The target, a SWIM-domain zinc finger protein from Thermofilum pendens, presents a chemically mixed site. Its strands carry threonines beside aliphatic side chains, and the adjoining loops add serines and charged groups. A binder has to cover the nonpolar parts while compensating any polar group it shields from water.

Target sequence: MGFSGYVQKSRETRVKQALREAREIIRRTLGGQPGGSLEEALRDLYERVPREEWLRRALARYLLGTVERQGSSTWVVRGVPELGDRKPLYIVTFTGDRYECSCYRGAYGWARRRSICTHIGAVMLERRRRRIDDYAYGSQ

Starting binder, a 116-residue nanobody: QVQLVESGGGLVQPGGRLRLSCAASGFTGDIDLMQWYRQSPGTERELVAAILPKSGITDYGDSVKGRFTISRDNAKTTVYLEMNSLKPEDTATYYCSAAEEDKYYWGRGTQVTVSS

Modelled complex:
């Protein structure tokens, strides 16, 4: 039982907790229960990408605090190995008409033929939630 | 006025190398991100490489990782793409892009052709 074994177990626990929490939040939200800005953002995202397990993984990335805004159109998303990531971080951008992520060759947009990644999903959640909060409470 | 001007494209044989440059001018604020994209006729635009100027963090598309290197000249806001071990599938128009606050800018592109 080495030191790295302890560190690995602690990180896995946090990821499992985030995935469990995400499932509960999604179940309540899609079940029609009222909620705050995050739940509103989830409904909006689900209407665009109606894939519950994808949404759960995107929400888990959000709950783990992996998304860091670098500007209005640029985010960094920390990699989570338990979610299948091979890089320590990913760059997500909005290029005027679509999202792009450094994890895939493609992008998300209506002309897309490839699957949208959950890194983009997490960014879309953070972006939409922030916009809802800014409208409701004003920006300071 | 904001401009991004790419240069350094050309015709090269497989296994060859090229160095692309993107000269940025007219920006009044901090540049948050600079990137290289590429596009071939009939295909979608593909992210090649990205750099966050302030932190020096870089990332690459899977198809070019290990072969291409993005870098910048801090003094002149010029970004480079060193392209090694070029393959025919690297043939494309290469575009520089930059993000400043909530604005996103594109260059006109430079052609790279890898052919025998």
């Amino acid at each position: 039982m080495g030191f790295s074994g302890y560190v690995q177990k602690s990180r896995e626990t946090r990821v499992k907790q985030a995935l469990r929490e995400a499932r509960e939040i999604i179940r309540r939200t899609l079940g029609g229960q009222p909620g705050g800005s995050l739940e509103e953002a989830l409904r909006d995202l689900y209407e665009r990408v109606p894939r519950e397990e994808w949404l759960r993984r995107a929400l888990a990335r959000y709950l783990l605090g992996t998304v860091e805004r670098q500007g209005s159109s640029t985010w960094v998303v920390r990699g989570v190995p338990e979610l299948g990531d091979r890089k320590p971080l990913y760059i997500v951008t909005f290029t005027g008409d679509r999202y792009e992520c450094s994890c895939y060759r493609g992008a998300y947009g209506w002309a897309r033929r490839r699957s949208i990644c959950t890194h983009i999903g997490a960014v879309m959640l953070e972006r939409r939630r922030r916009r809802i909060d800014d409208y409701a409470y004003g920006s300071q | 006025q904001v401009q991004l001007v790419e240069s350094g494209g050309g015709l090269v044989q497989p296994g060859g190398r090229l160095r692309l440059s993107c000269a940025a001018s007219g920006f009044t604020g901090d540049i948050d991100l600079m990137q290289w994209y590429r596009q071939s006729p009939g295909t979608e635009r593909e992210l090649v490489a990205a750099i966050l100027p302030k932190s020096g963090i870089t990332d690459y598309g899977d198809s070019v990782k290990g072969r291409f290197t993005i870098s910048r000249d801090n003094a002149k806001t010029t970004v480079y793409l060193e392209m090694n071990s070029l393959k025919p599938e690297d043939t494309a128009t290469y575009y520089c892009s930059a993000a400043e606050e909530d604005k996103y800018y594109w260059g006109r592109g430079t052609q790279v052709t890898v052919s025998s």

All structures and binding effects described here are computed, not measured. Residues are numbered sequentially along each chain, not by an antibody scheme. Each variant is made from, and compared with, the working design, meaning the best one so far.

The predicted effect of Y104R on binding is favorable. In the binder's CDR3, Tyr104 rests against target Thr95, whereas arginine hydrogen-bonds to Thr93 and Thr95 and forms a salt bridge with target Glu100. Binder Leu33 and Asp59 give up some packing, but supplying donors to the strand's threonines plausibly outweighs that. The swap is carried forward.

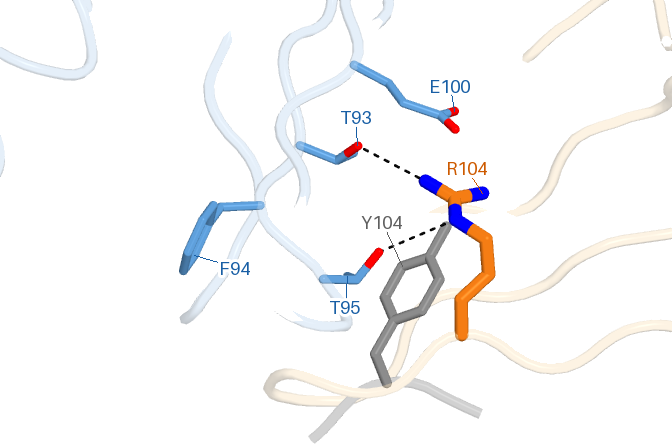
Y104R beside target Thr93, Phe94, Thr95 and Glu100, with the old side chain gray, the new one orange and target residues blue. Each close-up shows one of several predicted models, with close polar atoms joined by dashes; the discussion ignores those that don't recur across predictions.

With E101L, modelled binding comes out weaker than for the working design. The backbone of CDR3 Glu101 hydrogen-bonds to target Ser73, and with leucine it bonds to Ser72 as well. These contacts do not explain the loss, though a hydrocarbon side chain may be poorly suited beside this polar loop. Glu101 stays.

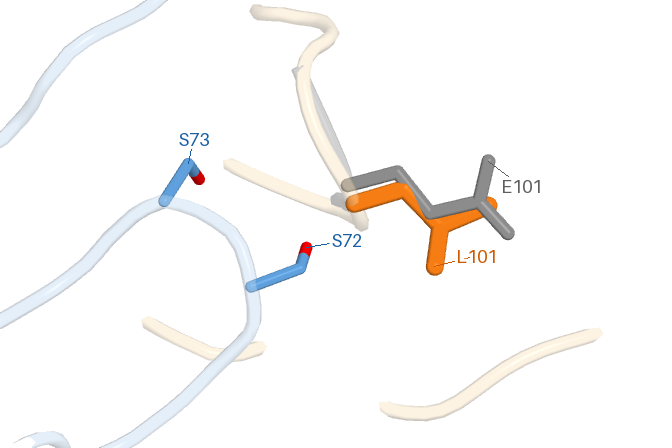
E101L beside target Ser72 and Ser73.

If the binder takes on L33M, its engagement with the target is expected to be severely impaired. Leu33 in CDR1 lies against target Ile91. Methionine keeps that contact and reaches Thr93, while binder Asp32 gains a hydrogen bond to target Ser73. The cost of ordering a more flexible chain might contribute, but the contacts show no clear cause. The swap is dropped.

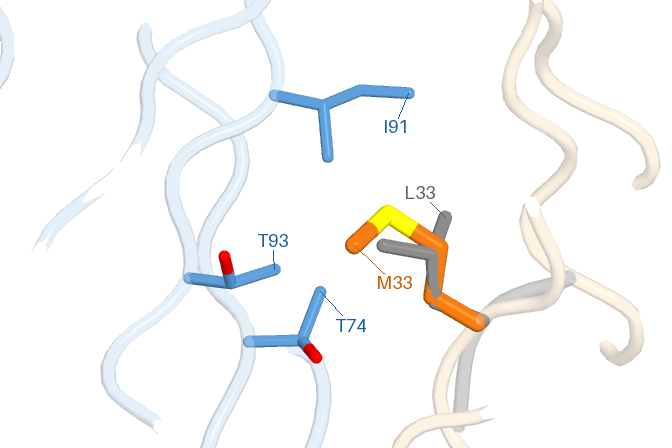
L33M with target Thr74, Ile91 and Thr93.

In the predictions, L33R with L52V appears to compromise binding heavily. Arg33 exchanges the contact with target Ile91 for hydrogen bonds to Ser73, Thr74 and Thr95, and in CDR2 Val52 touches target Gln70 and Ile91 as leucine does. Binder Arg104 loses its bond to target Thr93, so the two arginines may be competing for one patch. Neither swap can be blamed alone, and neither is kept.

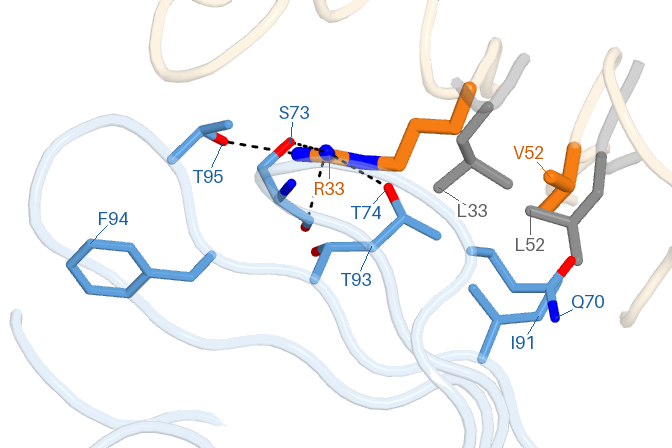
L33R and L52V among target Gln70, Ser73, Thr74, Ile91, Thr93 and Thr95.

For I57V with A99S, the computed verdict is a large loss. CDR2 residue 57 meets target Leu89 as either isoleucine or valine, and CDR3 residue 99 goes from grazing target Thr95 to having no stable contact. Thinner nonpolar cover or a disturbed CDR3 could be responsible, but such small contact changes leave the size of the loss unexplained. Both swaps are discarded.

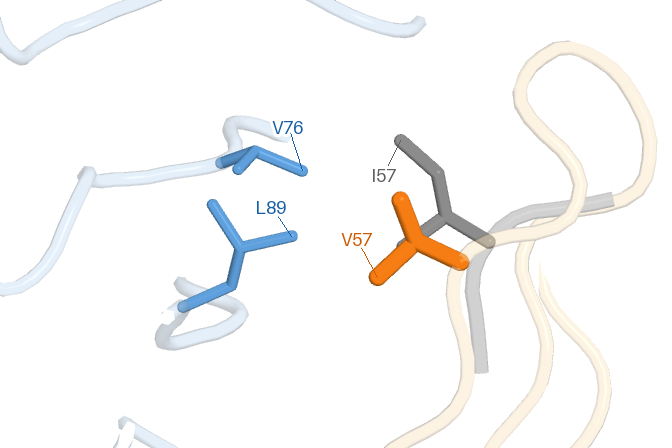
I57V near target Val76 and Leu89.

With D32Y and D59V in place, the target is predicted to be engaged far worse than by the working design. Beforehand, CDR1 Asp32 sits against target Gly71, and CDR2 Asp59 makes a salt bridge to target Lys87 and a hydrogen bond to Ser102. The variant, which lacks both carboxylates, cannot be placed reliably on the target, so its contacts are unknown. Both aspartates remain.

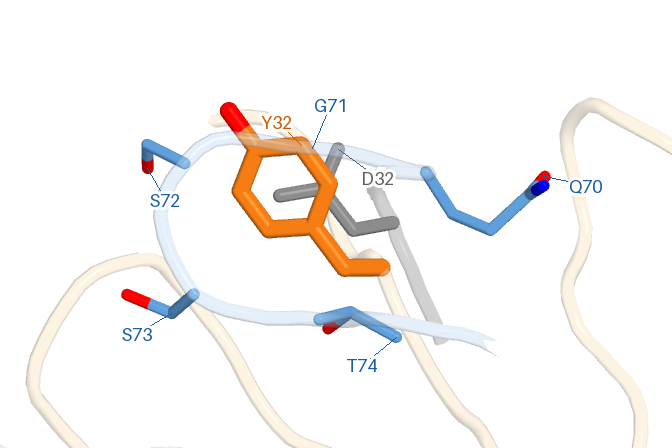
D32Y beside the target stretch from Gln70 to Thr74.

The computed effect of D59N on binding is unfavorable. Asparagine hydrogen-bonds to target Lys87, Ser102 and the backbone of Leu89, but cannot form the aspartate's salt bridge. Binder Asp62 pairs with Lys87 instead. The added neutral bonds apparently do not repay the loss of the original ion pair, and the swap is set aside.

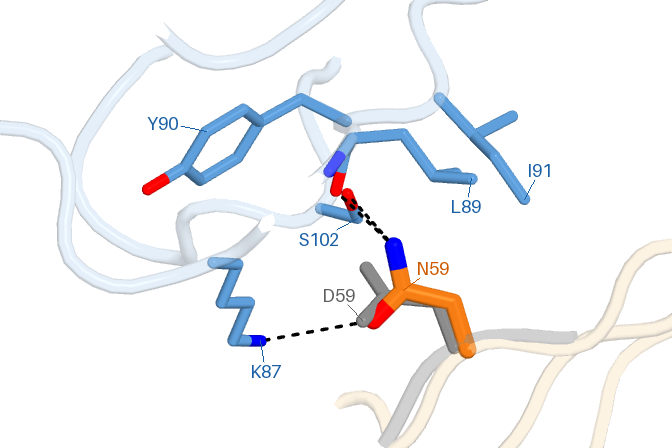
D59N with target Lys87, Leu89, Ile91 and Ser102.

With L52M and E101L, predicted binding comes out far weaker than for the working design. Binder Leu52 normally touches target Gln70 and Ile91, and the Glu101 backbone bonds to target Ser73, but the variant yields no trustworthy bound structure for comparison. E101L is unfavorable by itself, so the steeper drop suggests that methionine adds a cost, at least in this pairing. Neither is adopted.

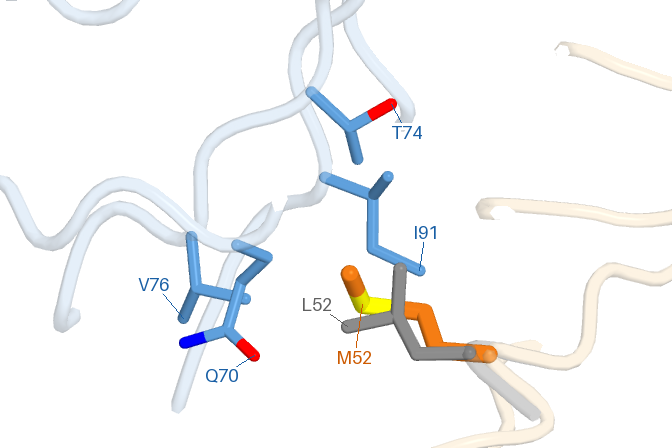
L52M near target Gln70, Thr74, Val76 and Ile91.

If the binder takes on D32G and S55L, its modelled engagement is greatly impaired. In the working design, Asp32 contacts target Gly71 and CDR2 Ser55 only brushes target Gln70. The variant's placement is too uncertain to assign new contacts. Glycine may loosen CDR1 and leucine may be left exposed, but the effects cannot be separated. The working design stands.

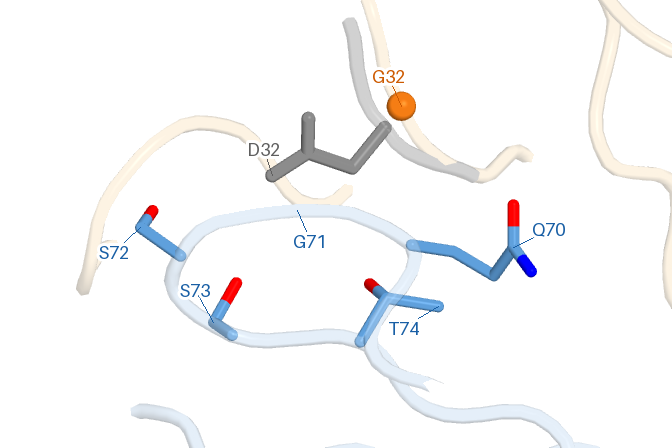
D32G alongside target Gln70, Gly71, Ser72, Ser73 and Thr74.

By the calculations, D32E with D102E appears to boost binding. Each swap keeps the charge and adds a methylene. Glu32 retains the contact with target Gly71 and now hydrogen-bonds to the backbone and side chains of Ser72, Ser73 and Thr74. In CDR3, Glu102 keeps the aspartate's backbone bond to target Gly96, adding contact with Ser73 and Phe94 and a salt bridge to Arg127. Binder Leu52 slips off target Ile91. Longer reach probably lets the carboxylates find donors, though the credit cannot be divided. Both swaps enter the working design.

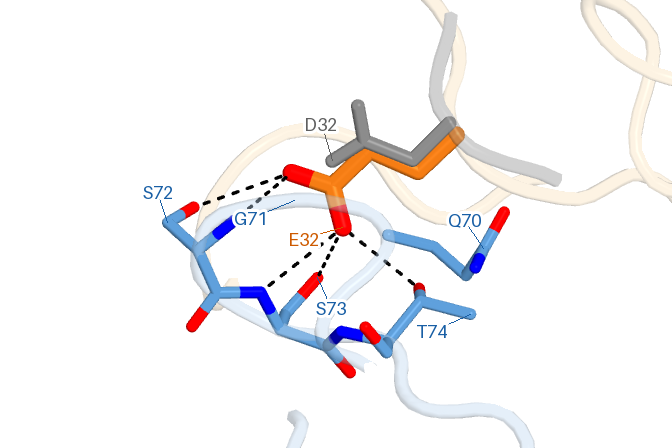
D32E with target Gln70, Gly71, Ser72, Ser73 and Thr74.

For D59G, the predicted verdict is a large loss. Without a side chain, residue 59 gives up its bonds to target Lys87 and Ser102 and merely skims Ile91. Binder Asp62 again pairs with Lys87, and Leu52 gains packing, but neither seems to make up for the vacated space. Asp59 is retained.

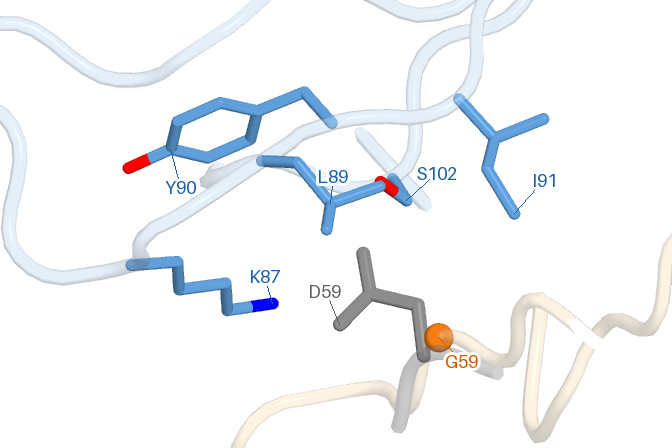
D59G beside target Lys87, Leu89, Ile91 and Ser102.

With R104F in place, the target is engaged far worse in the model than by the working design. Phenylalanine lies against target Thr93 and Thr95 but cannot hydrogen-bond to them as arginine does. Backbone bonds from binder Tyr60 to target Lys87 and from binder Glu102 to target Gly96 also disappear. Together with the starting tyrosine, this suggests that these threonines prefer a flexible donor to an aromatic ring. Arg104 stays.

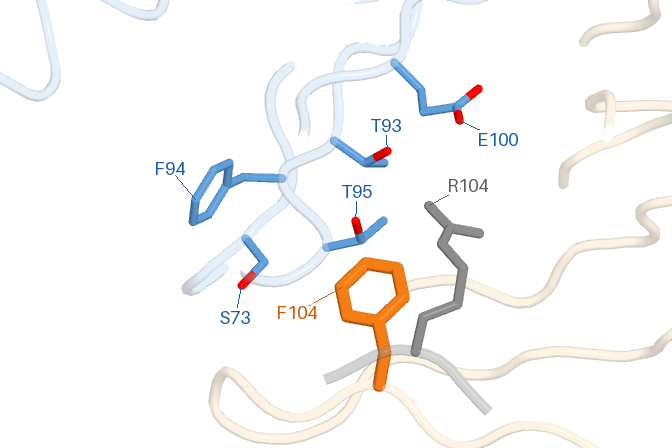
R104F near target Ser73, Thr93, Phe94, Thr95 and Glu100.

The predicted effect of K103Q on binding is essentially nil. Lysine and glutamine at this CDR3 position both make only glancing contact with target Thr95, so the positive charge probably contributes little. The swap is not taken up.

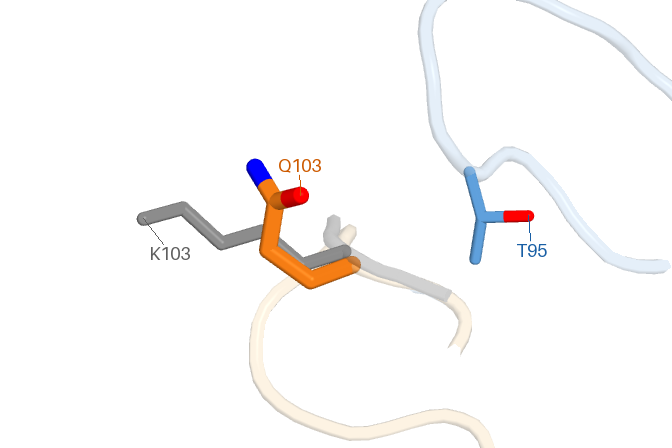
K103Q next to target Thr95.

With A50S, computed binding comes out stronger than for the working design. This CDR2 residue hardly meets target Ile91 before or after the swap, so the contacts do not account for the gain. The hydroxyl might help organize the binder's own surface, but that is conjecture. Ser50 is carried forward.

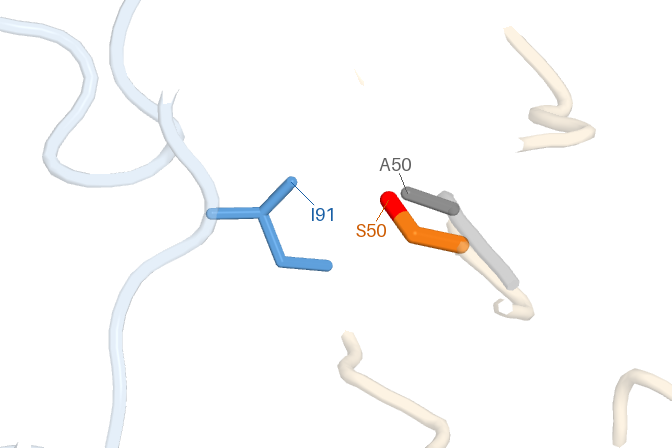
A50S next to target Ile91.

If the binder takes on D59W, its engagement is expected to be roughly preserved. Tryptophan gives up the salt bridge to target Lys87 but spreads over Lys87, Leu89 and Ser102 and hydrogen-bonds to the serine. Binder Asp62 takes over the ion pair, and Leu33 reaches target Thr74. Broad packing seems able to stand in for charge here, which asparagine and glycine cannot offer. With no gain, the working design keeps Asp59.

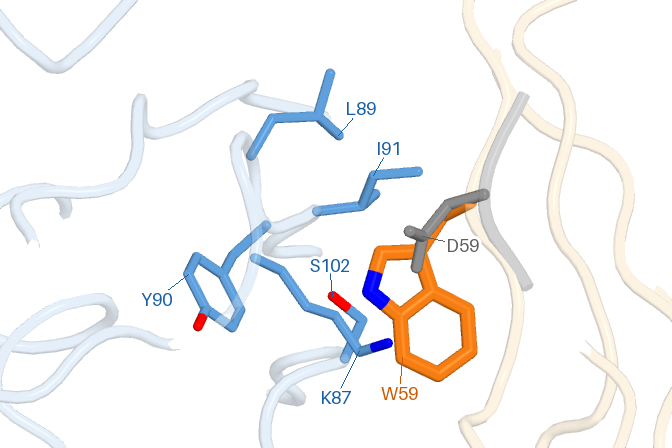
D59W among target Lys87, Leu89, Tyr90, Ile91 and Ser102.

In the predictions, G29D with D59W appears to be about neutral. CDR1 residue 29 has no lasting contact with the target as glycine or aspartate. Trp59 again trades the salt bridge for packing, now including target Ile91, while binder Glu32 loses a hydrogen bond to target Ser73. The outcome matches that of D59W alone, suggesting that G29D matters little. Neither swap is kept.

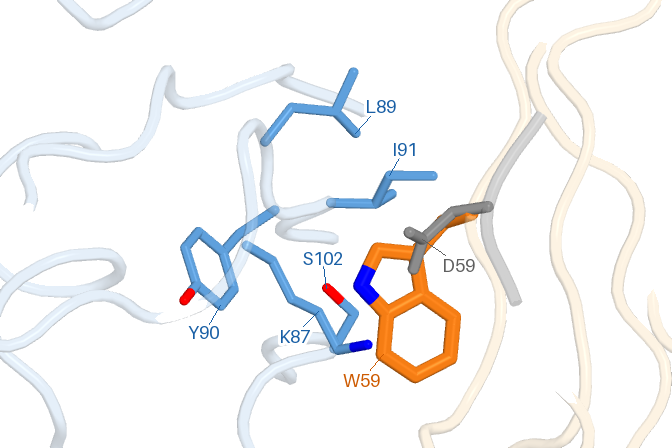
D59W, from the variant also carrying G29D, with target Lys87, Leu89, Ile91 and Ser102.

For L52A, the modelled verdict is a loss. Leu52 leans on target Gln70, and alanine is apparently too short to hold any contact. Binder Leu33 picks up target Thr74, but this does not seem to compensate. Leu52 remains.

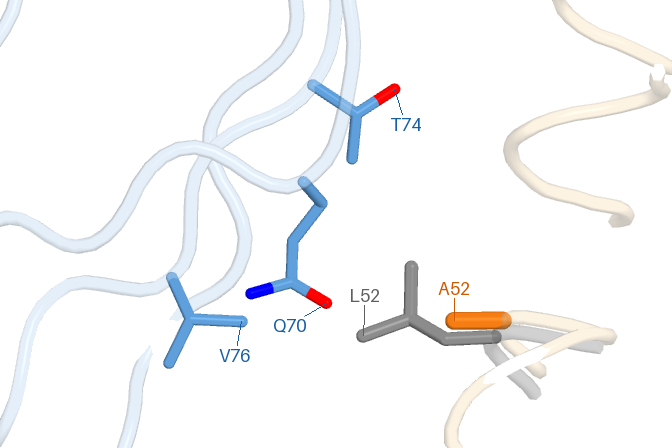
L52A near target Gln70, Thr74 and Val76.

The best design overall carries D32E, A50S, D102E and Y104R. It is predicted to bind far better than the starting nanobody, and its interface is modelled with confidence.

Final sequence: QVQLVESGGGLVQPGGRLRLSCAASGFTGDIELMQWYRQSPGTERELVASILPKSGITDYGDSVKGRFTISRDNAKTTVYLEMNSLKPEDTATYYCSAAEEEKRYWGRGTQVTVSS

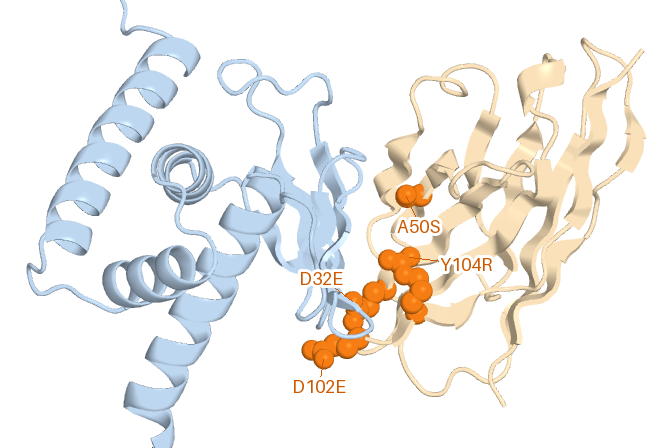
The whole final complex, with the target pale blue, the binder pale orange and side chains that differ from the start as orange spheres.

For this target, the predictions favor long polar side chains facing the serines and threonines. Binder Glu32 bonds along target Ser72 to Thr74, and Glu102, introduced together with it, lies against Ser73 while keeping a backbone bond to Gly96. Position 104 favors arginine, which bonds to target Thr93, over either aromatic residue tried. The salt bridges first seen for Glu102 and Arg104 are absent from the final interface, so hydrogen bonding looks like the more durable feature. Position 59 needs a substantial interaction around target Lys87, through either aspartate's charge or tryptophan's surface, with the binder's Tyr60 backbone bonding alongside. Serine is preferred to alanine at position 50 for reasons that remain unclear.

The predictions also favor keeping the binder's branched aliphatic residues: Leu33 on target Ile91, Leu52 on Gln70 and Ile57 on Leu89, although Ile57 is changed only as part of a pair. They argue against methionine at 33, alanine at 52, glycine or asparagine at 59 and leucine at 101, and against trusting added contacts alone, since several variants gain contacts and still fare worse.